The target is the BH3262 protein of Halalkalibacterium halodurans.

Target sequence: MLNNTHKLGLLKDLLQGQDADQYMTLDQARQIDELTLAMMNDPNLSADVQATLESIQSKLEHNTSPFLASDVEQWLSELDHQ

Starting antibody Fv: VH: EVQLVESGGGLVKPGGSLKLSCTASGFTFSNNRMSWVRQTPEKRLEWVAFISAGGSEKYYPDTVKGRFTISRDNAENTLYLQMSSLKSEDTAIYYCARSQNLSFDYWGLGTTLTVSS VL: DIQMTQSPSSLSASLGGRVTITCKASQDIDGFLAWYQHKPGKGPRLLIHYADTLQPGIPSRFSGSGSGRDYSFSISNLEPEDVATYYCLQKAKGKSFGAGTKLELK

The predicted pose of the binder on its target:
Amino acid sequence: MLNNTHKLGLLKDLLQGQDADQYMTLDQARQIDELTLAMMNDPNLSADVQATLESIQSKLEHNTSPFLASDVEQWLSELDHQ
Amino acid sequence: EVQLVESGGGLVKPGGSLKLSCTASGFTFSNNRMSWVRQTPEKRLEWVAFISAGGSEKYYPDTVKGRFTISRDNAENTLYLQMSSLKSEDTAIYYCARSQNLSFDYWGLGTTLTVSS
Amino acid sequence: DIQMTQSPSSLSASLGGRVTITCKASQDIDGFLAWYQHKPGKGPRLLIHYADTLQPGIPSRFSGSGSGRDYSFSISNLEPEDVATYYCLQKAKGKSFGAGTKLELK
Repeated sequence: MLNNTHKLGLLKDLLQGQDADQYMTLDQARQIDELTLAMMNDPNLSADVQATLESIQSKLEHNTSPFLASDVEQWLSELDHQ
Repeated sequence: EVQLVESGGGLVKPGGSLKLSCTASGFTFSNNRMSWVRQTPEKRLEWVAFISAGGSEKYYPDTVKGRFTISRDNAENTLYLQMSSLKSEDTAIYYCARSQNLSFDYWGLGTTLTVSS
Repeated sequence: DIQMTQSPSSLSASLGGRVTITCKASQDIDGFLAWYQHKPGKGPRLLIHYADTLQPGIPSRFSGSGSGRDYSFSISNLEPEDVATYYCLQKAKGKSFGAGTKLELK
């Protein structure tokens, strides 16, 4: 199982792909959902990262159309400060 | 072993209020998104509320927005649905559901709300 | 809003037989679809998610397929415990269930 540093890198890559695309595939949505859930299982996860993961999950849960570029930019900024 | 147990249903007059509860066990409740879904007397299923794992994000369809409030107590492994300004069309069996894999993977047995004059 | 048209509303089939239920979305949902079984007095049970992926513990006689707007769900080798109402759910935009299909055995 990948550690959280590797999972974070994968999440950033998936989000960066969403910033460039106007369409979210089923595989991308599944990967984001599964990856964020796995990261949230880490008991040492910082509160800031947890809040970002919850925001991503909530947007995905509500609408699996392409993420807004502003949301992606905000999330990437928040994840980079870790 | 995932278990979700709803309670708090009953008979309420139009305009009334009622709070539903759902107790969770068999998984880490605080890490999981949760929803309420209802089944109408016509056997239709309708999603009615969503809450994020930490409780900071909440969503509702227009049919209940402003009247229903979802909340959670992660220390008590309990999900809530506060319902107010109840209408006859809110009559339903209310299910607590865990949101995973872009679906609802576990559901409770339901608790029944009847709104009747 | 994405509307799901589920067909048929009810059906009757023989033990050991095969049935197929369909859901059609009002717009493309790109595989963001799940199938549920619901029996009276119990909560719905997730059978298939991502249109064709069997939930762990669900028998392989249940299957799903489809793309775009058109999705199908099948049960082969019908057993008495399959008597239930079946629903599709789309999660591409919001959350919409089909109206359900009541399955009975002859």

All structures and binding outcomes here are computed, and none was measured. Numbering is sequential along each chain, with antibody residues marked HC (heavy chain) or LC (light chain) and target residues unmarked.

## Mutant 1

HC Ser52Asp + HC Tyr59Gly is predicted to be strongly deleterious. In CDR-H2, HC Ser52 donates a hydrogen bond to Glu54, whereas aspartate puts a like charge beside it. Glycine removes the ring that rests on Ser58 and His62. Both repulsion and lost packing probably contribute, so the starting design stays.

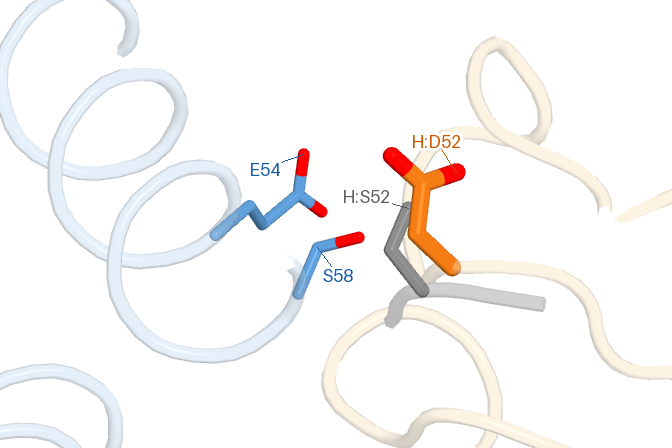
HC Ser52Asp near Glu54 and Ser58, with the old side chain gray, the new one orange and target residues blue. Each close-up shows one of several predicted models, with close polar atoms joined by dashes; the description keeps to bonds found in a majority of the models.

## Mutant 2

HC Arg33Tyr + HC Asn101Gly + LC Tyr50Ser + LC Ala92Ser is a far poorer predicted binder. It has no reliable bound structure, so only the old contacts offer clues. Tyrosine cannot reproduce the salt bridges from HC Arg33 to Asp33 and Glu61, and serine offers little to replace the LC Tyr50 ring against Leu26 and Arg30.

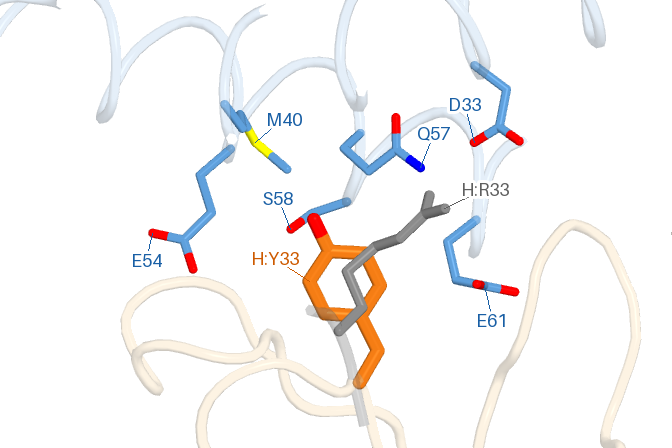
HC Arg33Tyr with target residues including Asp33, Gln57 and Glu61.

## Mutant 3

HC Arg33Glu + HC Ser35Lys + HC Gln100Ile + LC Lys91Arg is far inferior by the score. Its placement on the target is uncertain. Charge reversal at HC 33, next to Asp33 and Glu61, is a plausible cause, although the swaps also alter HC Gln100 against Leu37 and LC Lys91, another partner of Glu61.

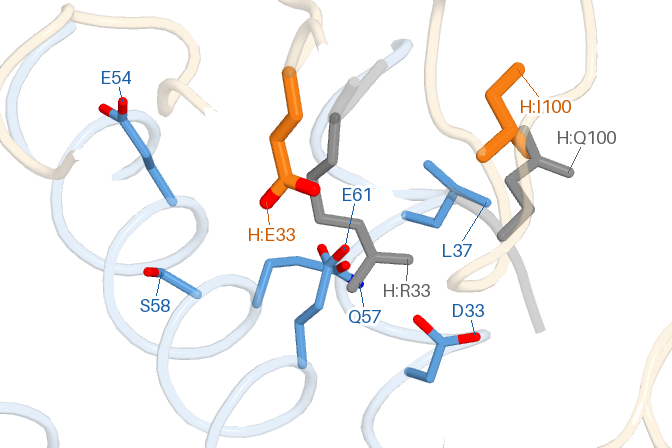
HC Arg33Glu and HC Gln100Ile with Asp33, Leu37 and Glu61.

## Mutant 4

With HC Glu57Asn + HC Leu102His + LC Phe32Leu, the modelled interaction gets much weaker. No dependable complex emerges. HC Leu102 in CDR-H3 normally lies against Ala29, Asp33 and Leu60, and LC Phe32 against Thr25, Leu26 and Ala29. A more polar ring and a smaller side chain may cover this partly hydrophobic surface poorly.

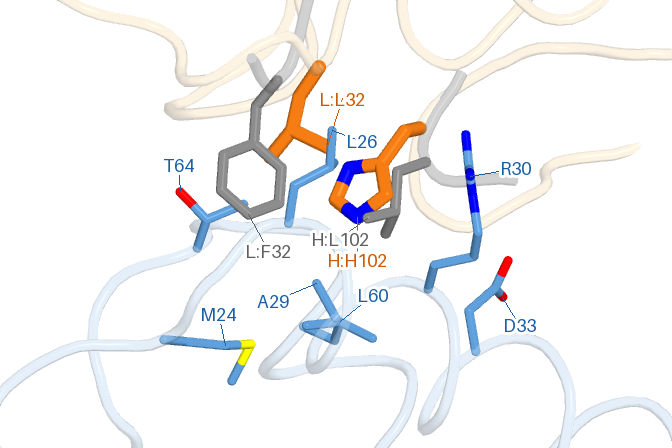
LC Phe32Leu and HC Leu102His near Leu26, Ala29, Asp33 and Leu60.

## Mutant 5

HC Phe50Met + LC Gly31Ala + LC Phe32Ile + LC Ala92Ile is expected to be a much weaker binder. HC Met50 still meets Glu61 but loses Ser58. LC Ile32 keeps Leu26 and reaches Thr64, but leaves Thr25 and Ala29. A new salt bridge from HC Glu57 to Lys59 apparently cannot make up for the loss of the broad aromatic rings.

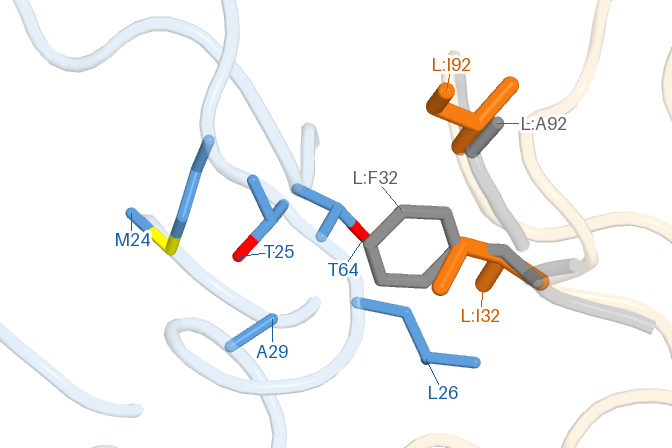
LC Phe32Ile and LC Ala92Ile near Thr25, Leu26, Ala29 and Thr64.

## Mutant 6

HC Asn32Val + HC Ser52Thr + LC Gly31Asn + LC Ala92Pro is predicted to be highly deleterious. The binding geometry is unresolved. The backbone of LC Ala92 in CDR-L3 hydrogen-bonds to Thr64, and proline, which is rigid and lacks an amide hydrogen, could disturb that arrangement. The other swaps may share the blame.

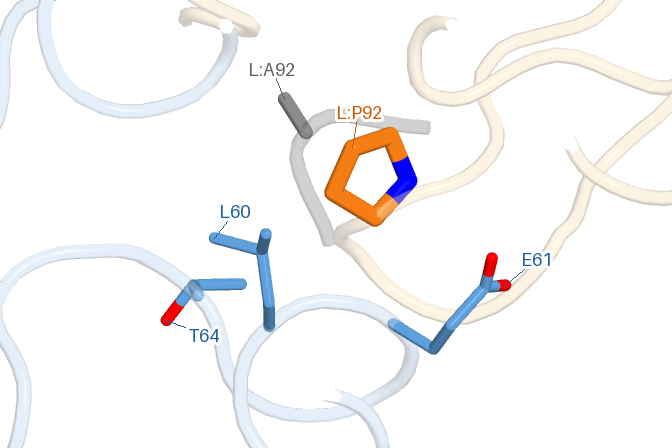
LC Ala92Pro near Leu60, Glu61 and Thr64.

## Mutant 7

HC Phe50Leu + HC Tyr59Val + LC Gly31Ser + LC Lys93Ser makes a much poorer predicted binder. It cannot be positioned with confidence. The light-chain swaps affect only glancing contacts, so suspicion falls on the heavy-chain rings, which together cover Ser58, Glu61 and His62.

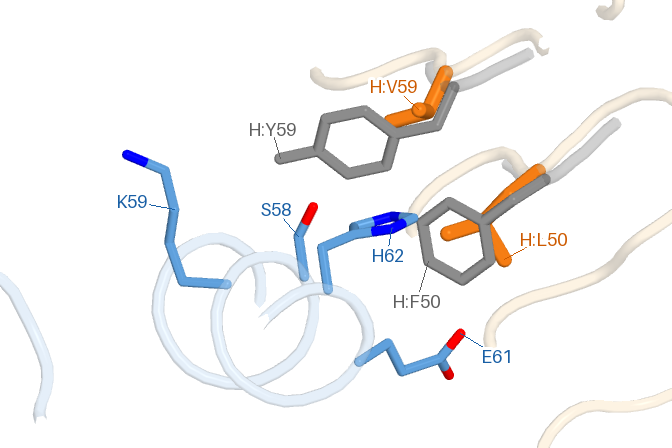
HC Tyr59Val and HC Phe50Leu near Ser58, Glu61 and His62.

## Mutant 8

HC Arg33Lys + HC Glu57Lys is inferior by the score. HC Lys33 retains the salt bridges to Asp33 and Glu61 but loses arginine's packing on Gln57, while HC Lys57 still rests on Ser58. Arginine's flat guanidinium group may matter beyond its charge, though the charge reversal at HC 57 could also be responsible.

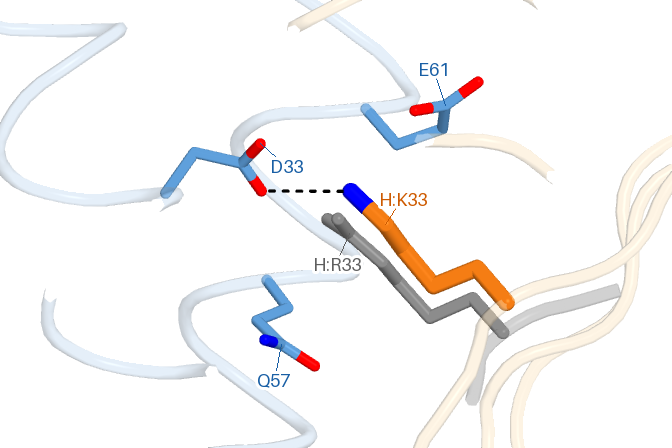
HC Arg33Lys with Asp33, Gln57 and Glu61.

## Mutant 9

HC Asn31Ser + HC Asn101His is predicted to be beneficial. In CDR-H1, the shorter HC Ser31 keeps the hydrogen bond to Asn41, packs against Met40 and bonds to its backbone. HC His101 preserves a backbone hydrogen bond to Asp33. Elsewhere, HC Phe50 reaches His62 and HC Ser56 bonds to Glu54. A closer fit at HC 31 is plausible, but neither swap is tested alone. Both are carried forward into the best design so far.

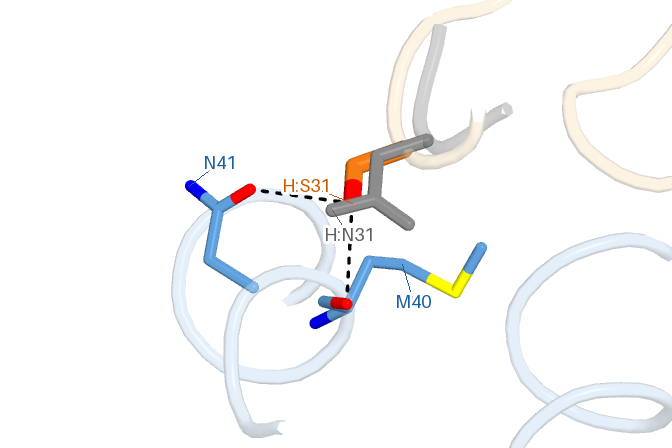
HC Asn31Ser beside Met40 and Asn41.

## Mutant 10

HC Thr28Ile + HC Glu57Ser is expected to be a weaker binder than the best design so far. Isoleucine adds packing on Asn41, but serine gives up the hydrogen bond and packing that HC Glu57 now makes with Ser58. HC Phe50 also loses His62. These losses seem to outweigh new backbone bonds from CDR-H2 to Glu54.

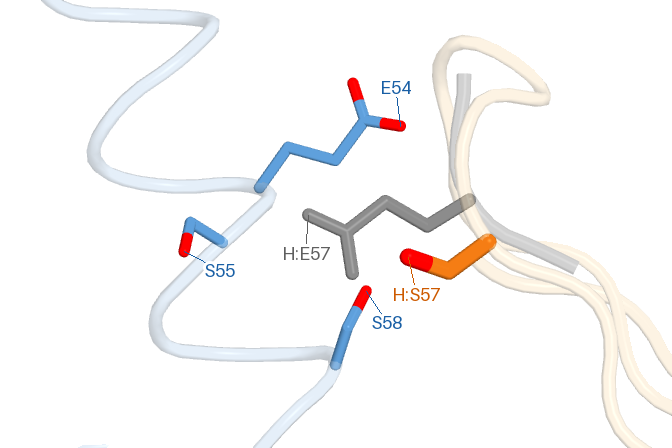
HC Glu57Ser near Glu54, Ser55 and Ser58.

## Mutant 11

HC Phe50Tyr + HC Gly54Asn + LC Tyr50Val is predicted to be neutral. HC Tyr50 gains a hydrogen bond to Ser58 but leaves His62, HC Asn54 adds packing on Glu54, and LC Val50 still meets Leu26 and Arg30. Meanwhile HC Ser31 stops packing on Met40 and HC Ser56 loses its bond to Glu54. Gains and losses appear to cancel, and the swaps are not kept.

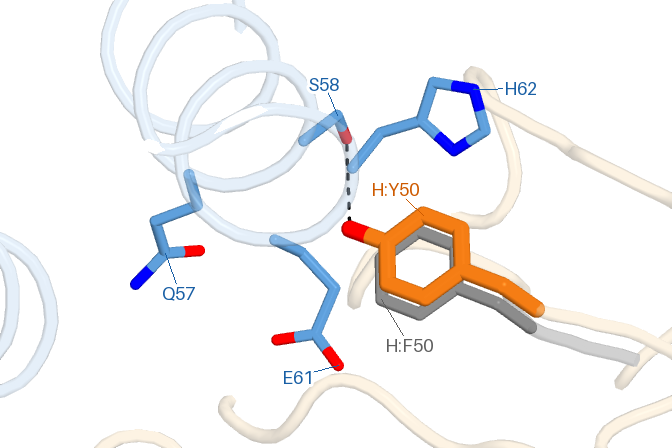
HC Phe50Tyr near Ser58, Glu61 and His62.

## Mutant 12

After HC Asn32His + HC Gly55Phe + HC Leu102Ile + LC Gly31Pro, the modelled interaction becomes far weaker. No trustworthy structure shows why. Replacing glycines with bulky or rigid residues may strain the loops, and isoleucine branches nearer the backbone than leucine, which could spoil the fit against Ala29 and Leu60.

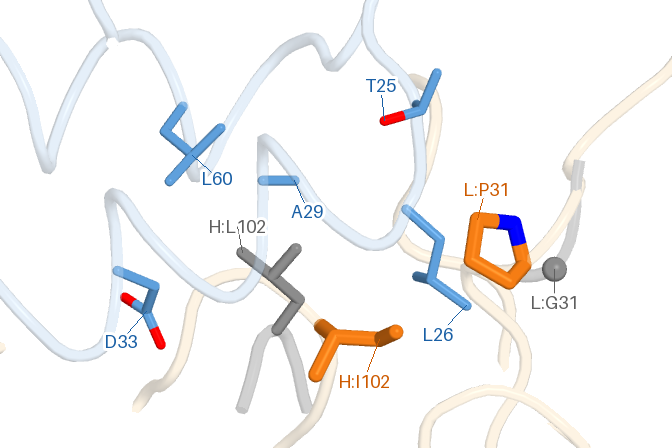
HC Leu102Ile and LC Gly31Pro laid onto the earlier design's pose, near Leu26, Ala29, Asp33 and Leu60.

## Mutant 13

LC Asp30His + LC Ala92Ser is about equal by the score. Histidine reaches Tyr23, where aspartate only grazed Leu26. Serine retains backbone hydrogen bonding to Thr64, though the main-chain-to-main-chain link disappears. These positions seem to tolerate the pair, but the best design so far is unchanged.

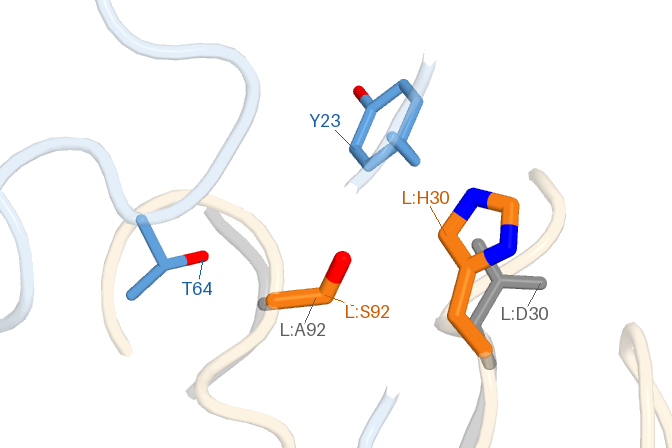
LC Ala92Ser and LC Asp30His with Tyr23 and Thr64.

## Mutant 14

HC Ser56His + HC Leu102Lys is a far poorer predicted binder. HC His56 still hydrogen-bonds to Glu54. HC Lys102, however, trades packing on Ala29, Asp33 and Leu60 for bonds to the backbone of Leu60 and Glu61. The bonds from HC Ser31 to Asn41 and from LC Ala92 to Thr64 also vanish. Polar contacts are probably a poor substitute for leucine's fit.

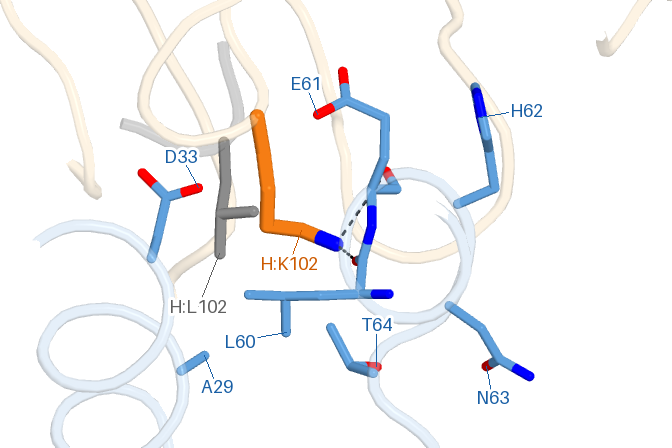
HC Leu102Lys near Ala29, Asp33, Leu60 and Glu61.

## Mutant 15

HC Ala53Pro + HC Ser99Asn + HC Ser103Ala + LC Tyr50Phe is expected to be a stronger binder. HC Pro53 packs on Met40 and Glu54, which alanine only brushed. The longer HC Asn99 reaches Glu61, packing and hydrogen-bonding there. LC Phe50 holds Leu26 and Arg30 without the hydroxyl, and HC 103 stays clear of the target. HC Leu102 shifts from Ala29 toward Glu61, and HC Gln100 loosens from Leu37. The fuller contacts at HC 53 and HC 99 may explain the gain, and all four swaps are retained.

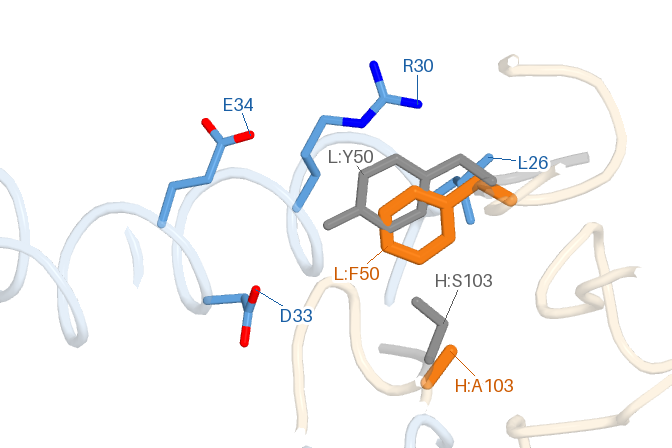
LC Tyr50Phe and HC Ser103Ala with Leu26, Arg30, Asp33 and Glu34.

## Mutant 16

HC Gly54Pro + HC Asn99Met + LC Phe32Leu + LC Phe50Met is predicted to be severely deleterious. The complex is too uncertain to interpret directly. Proline threatens the backbone bond from HC 54 to Glu54, methionine cannot supply asparagine's hydrogen bond to Glu61, and both light-chain rings against Leu26 are removed.

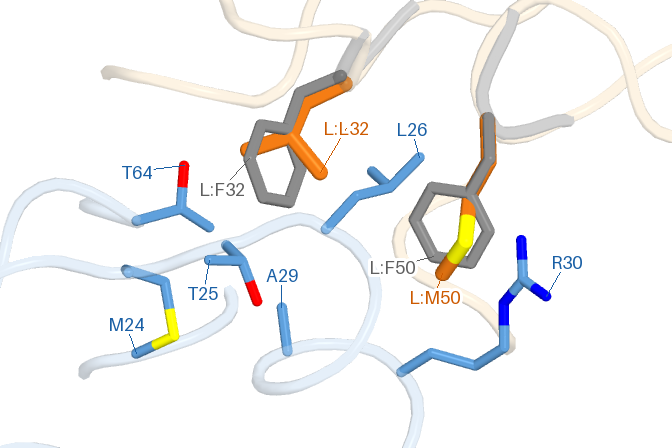
LC Phe32Leu and LC Phe50Met laid onto the earlier design's pose, near Leu26, Ala29, Arg30 and Thr64.

## Mutant 17

HC Leu102Tyr + LC Phe32Leu is greatly inferior by the score. It yields no credible bound arrangement. Tyrosine may be too bulky for leucine's place against Asp33, Leu60 and Glu61, while leucine may underfill phenylalanine's place against Leu26, Ala29 and Thr64. Moving the aromatic ring between these positions does not appear to compensate.

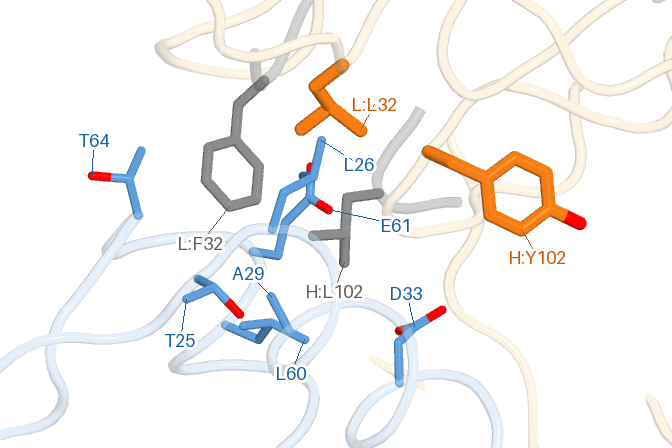
LC Phe32Leu and HC Leu102Tyr near Leu26, Ala29, Asp33, Leu60, Glu61 and Thr64.

## Mutant 18

With HC Gln100Arg + LC Ala51Gly + LC Lys91Ala, the modelled interaction gets stronger. HC Arg100 restores packing on Leu37, plausibly through its long aliphatic stem, and LC 51 makes no lasting contact either way. LC Lys91, originally salt-bridged to Glu61, by now only skims Thr64, so trimming it probably costs little. LC Lys95 gains packing on Glu61, while HC Arg33 loses packing there and HC Leu102 leaves Asp33. The contacts do not fully explain the gain. All three swaps are kept.

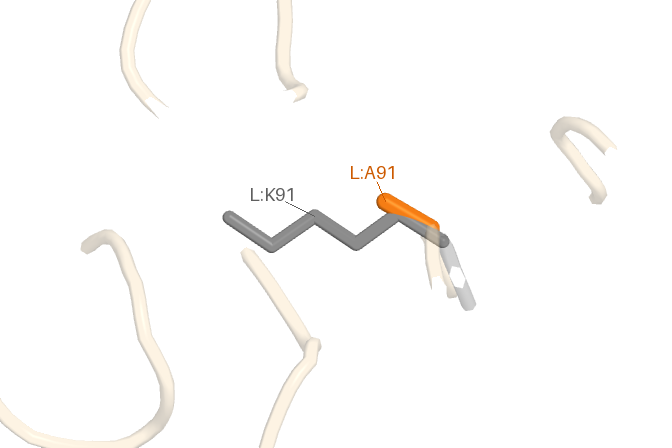
LC Lys91Ala, with no target residue close enough to be drawn.

## The resulting design

Mutant 18, which includes the swaps of mutants 9 and 15, is the best overall. It has a confidently modelled interface and is predicted to bind far better than the starting design.

Final sequence: VH: EVQLVESGGGLVKPGGSLKLSCTASGFTFSSNRMSWVRQTPEKRLEWVAFISPGGSEKYYPDTVKGRFTISRDNAENTLYLQMSSLKSEDTAIYYCARNRHLAFDYWGLGTTLTVSS VL: DIQMTQSPSSLSASLGGRVTITCKASQDIDGFLAWYQHKPGKGPRLLIHFGDTLQPGIPSRFSGSGSGRDYSFSISNLEPEDVATYYCLQAAKGKSFGAGTKLELK

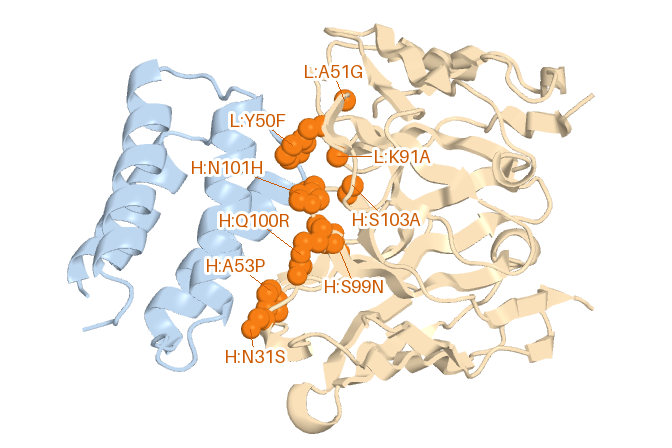
The final complex, with the target pale blue, the antibody pale orange and side chains that differ from the start as orange spheres.

## What the predictions favor

Because the swaps always come in groups, preferences at single positions are inferences. The predictions favor positive charges and hydrogen-bond donors opposite the target's acidic residues. Arginine at HC 33 bridges Asp33 and Glu61, with LC Lys95 and HC Asn99 also engaging Glu61. Serines at HC 52 and HC 56, along with the HC 54 backbone, serve Glu54.

They also favor closely fitted packing: leucine at HC 102 against Leu60, phenylalanine at LC 32 against Leu26 and Ala29, and aromatic rings at HC 50 and HC 59 over Ser58 and His62. LC 50 appears more flexible in its requirements, accepting phenylalanine, tyrosine or valine. Serine at HC 31 and proline at HC 53 suit Met40, a long side chain at HC 100 reaches Leu37, and the CDR-L3 backbone bonds to His62 and Thr64.

The changes to avoid, by these predictions, are an acid facing Glu54 or the Asp33 and Glu61 pair, loss of the rings at HC 50, HC 59 or LC 32, and proline at HC 54 or LC 92, where the backbone binds the target. Every mutant that replaces HC Arg33 or HC Leu102 is a poorer predicted binder, even when the replacement is chemically similar.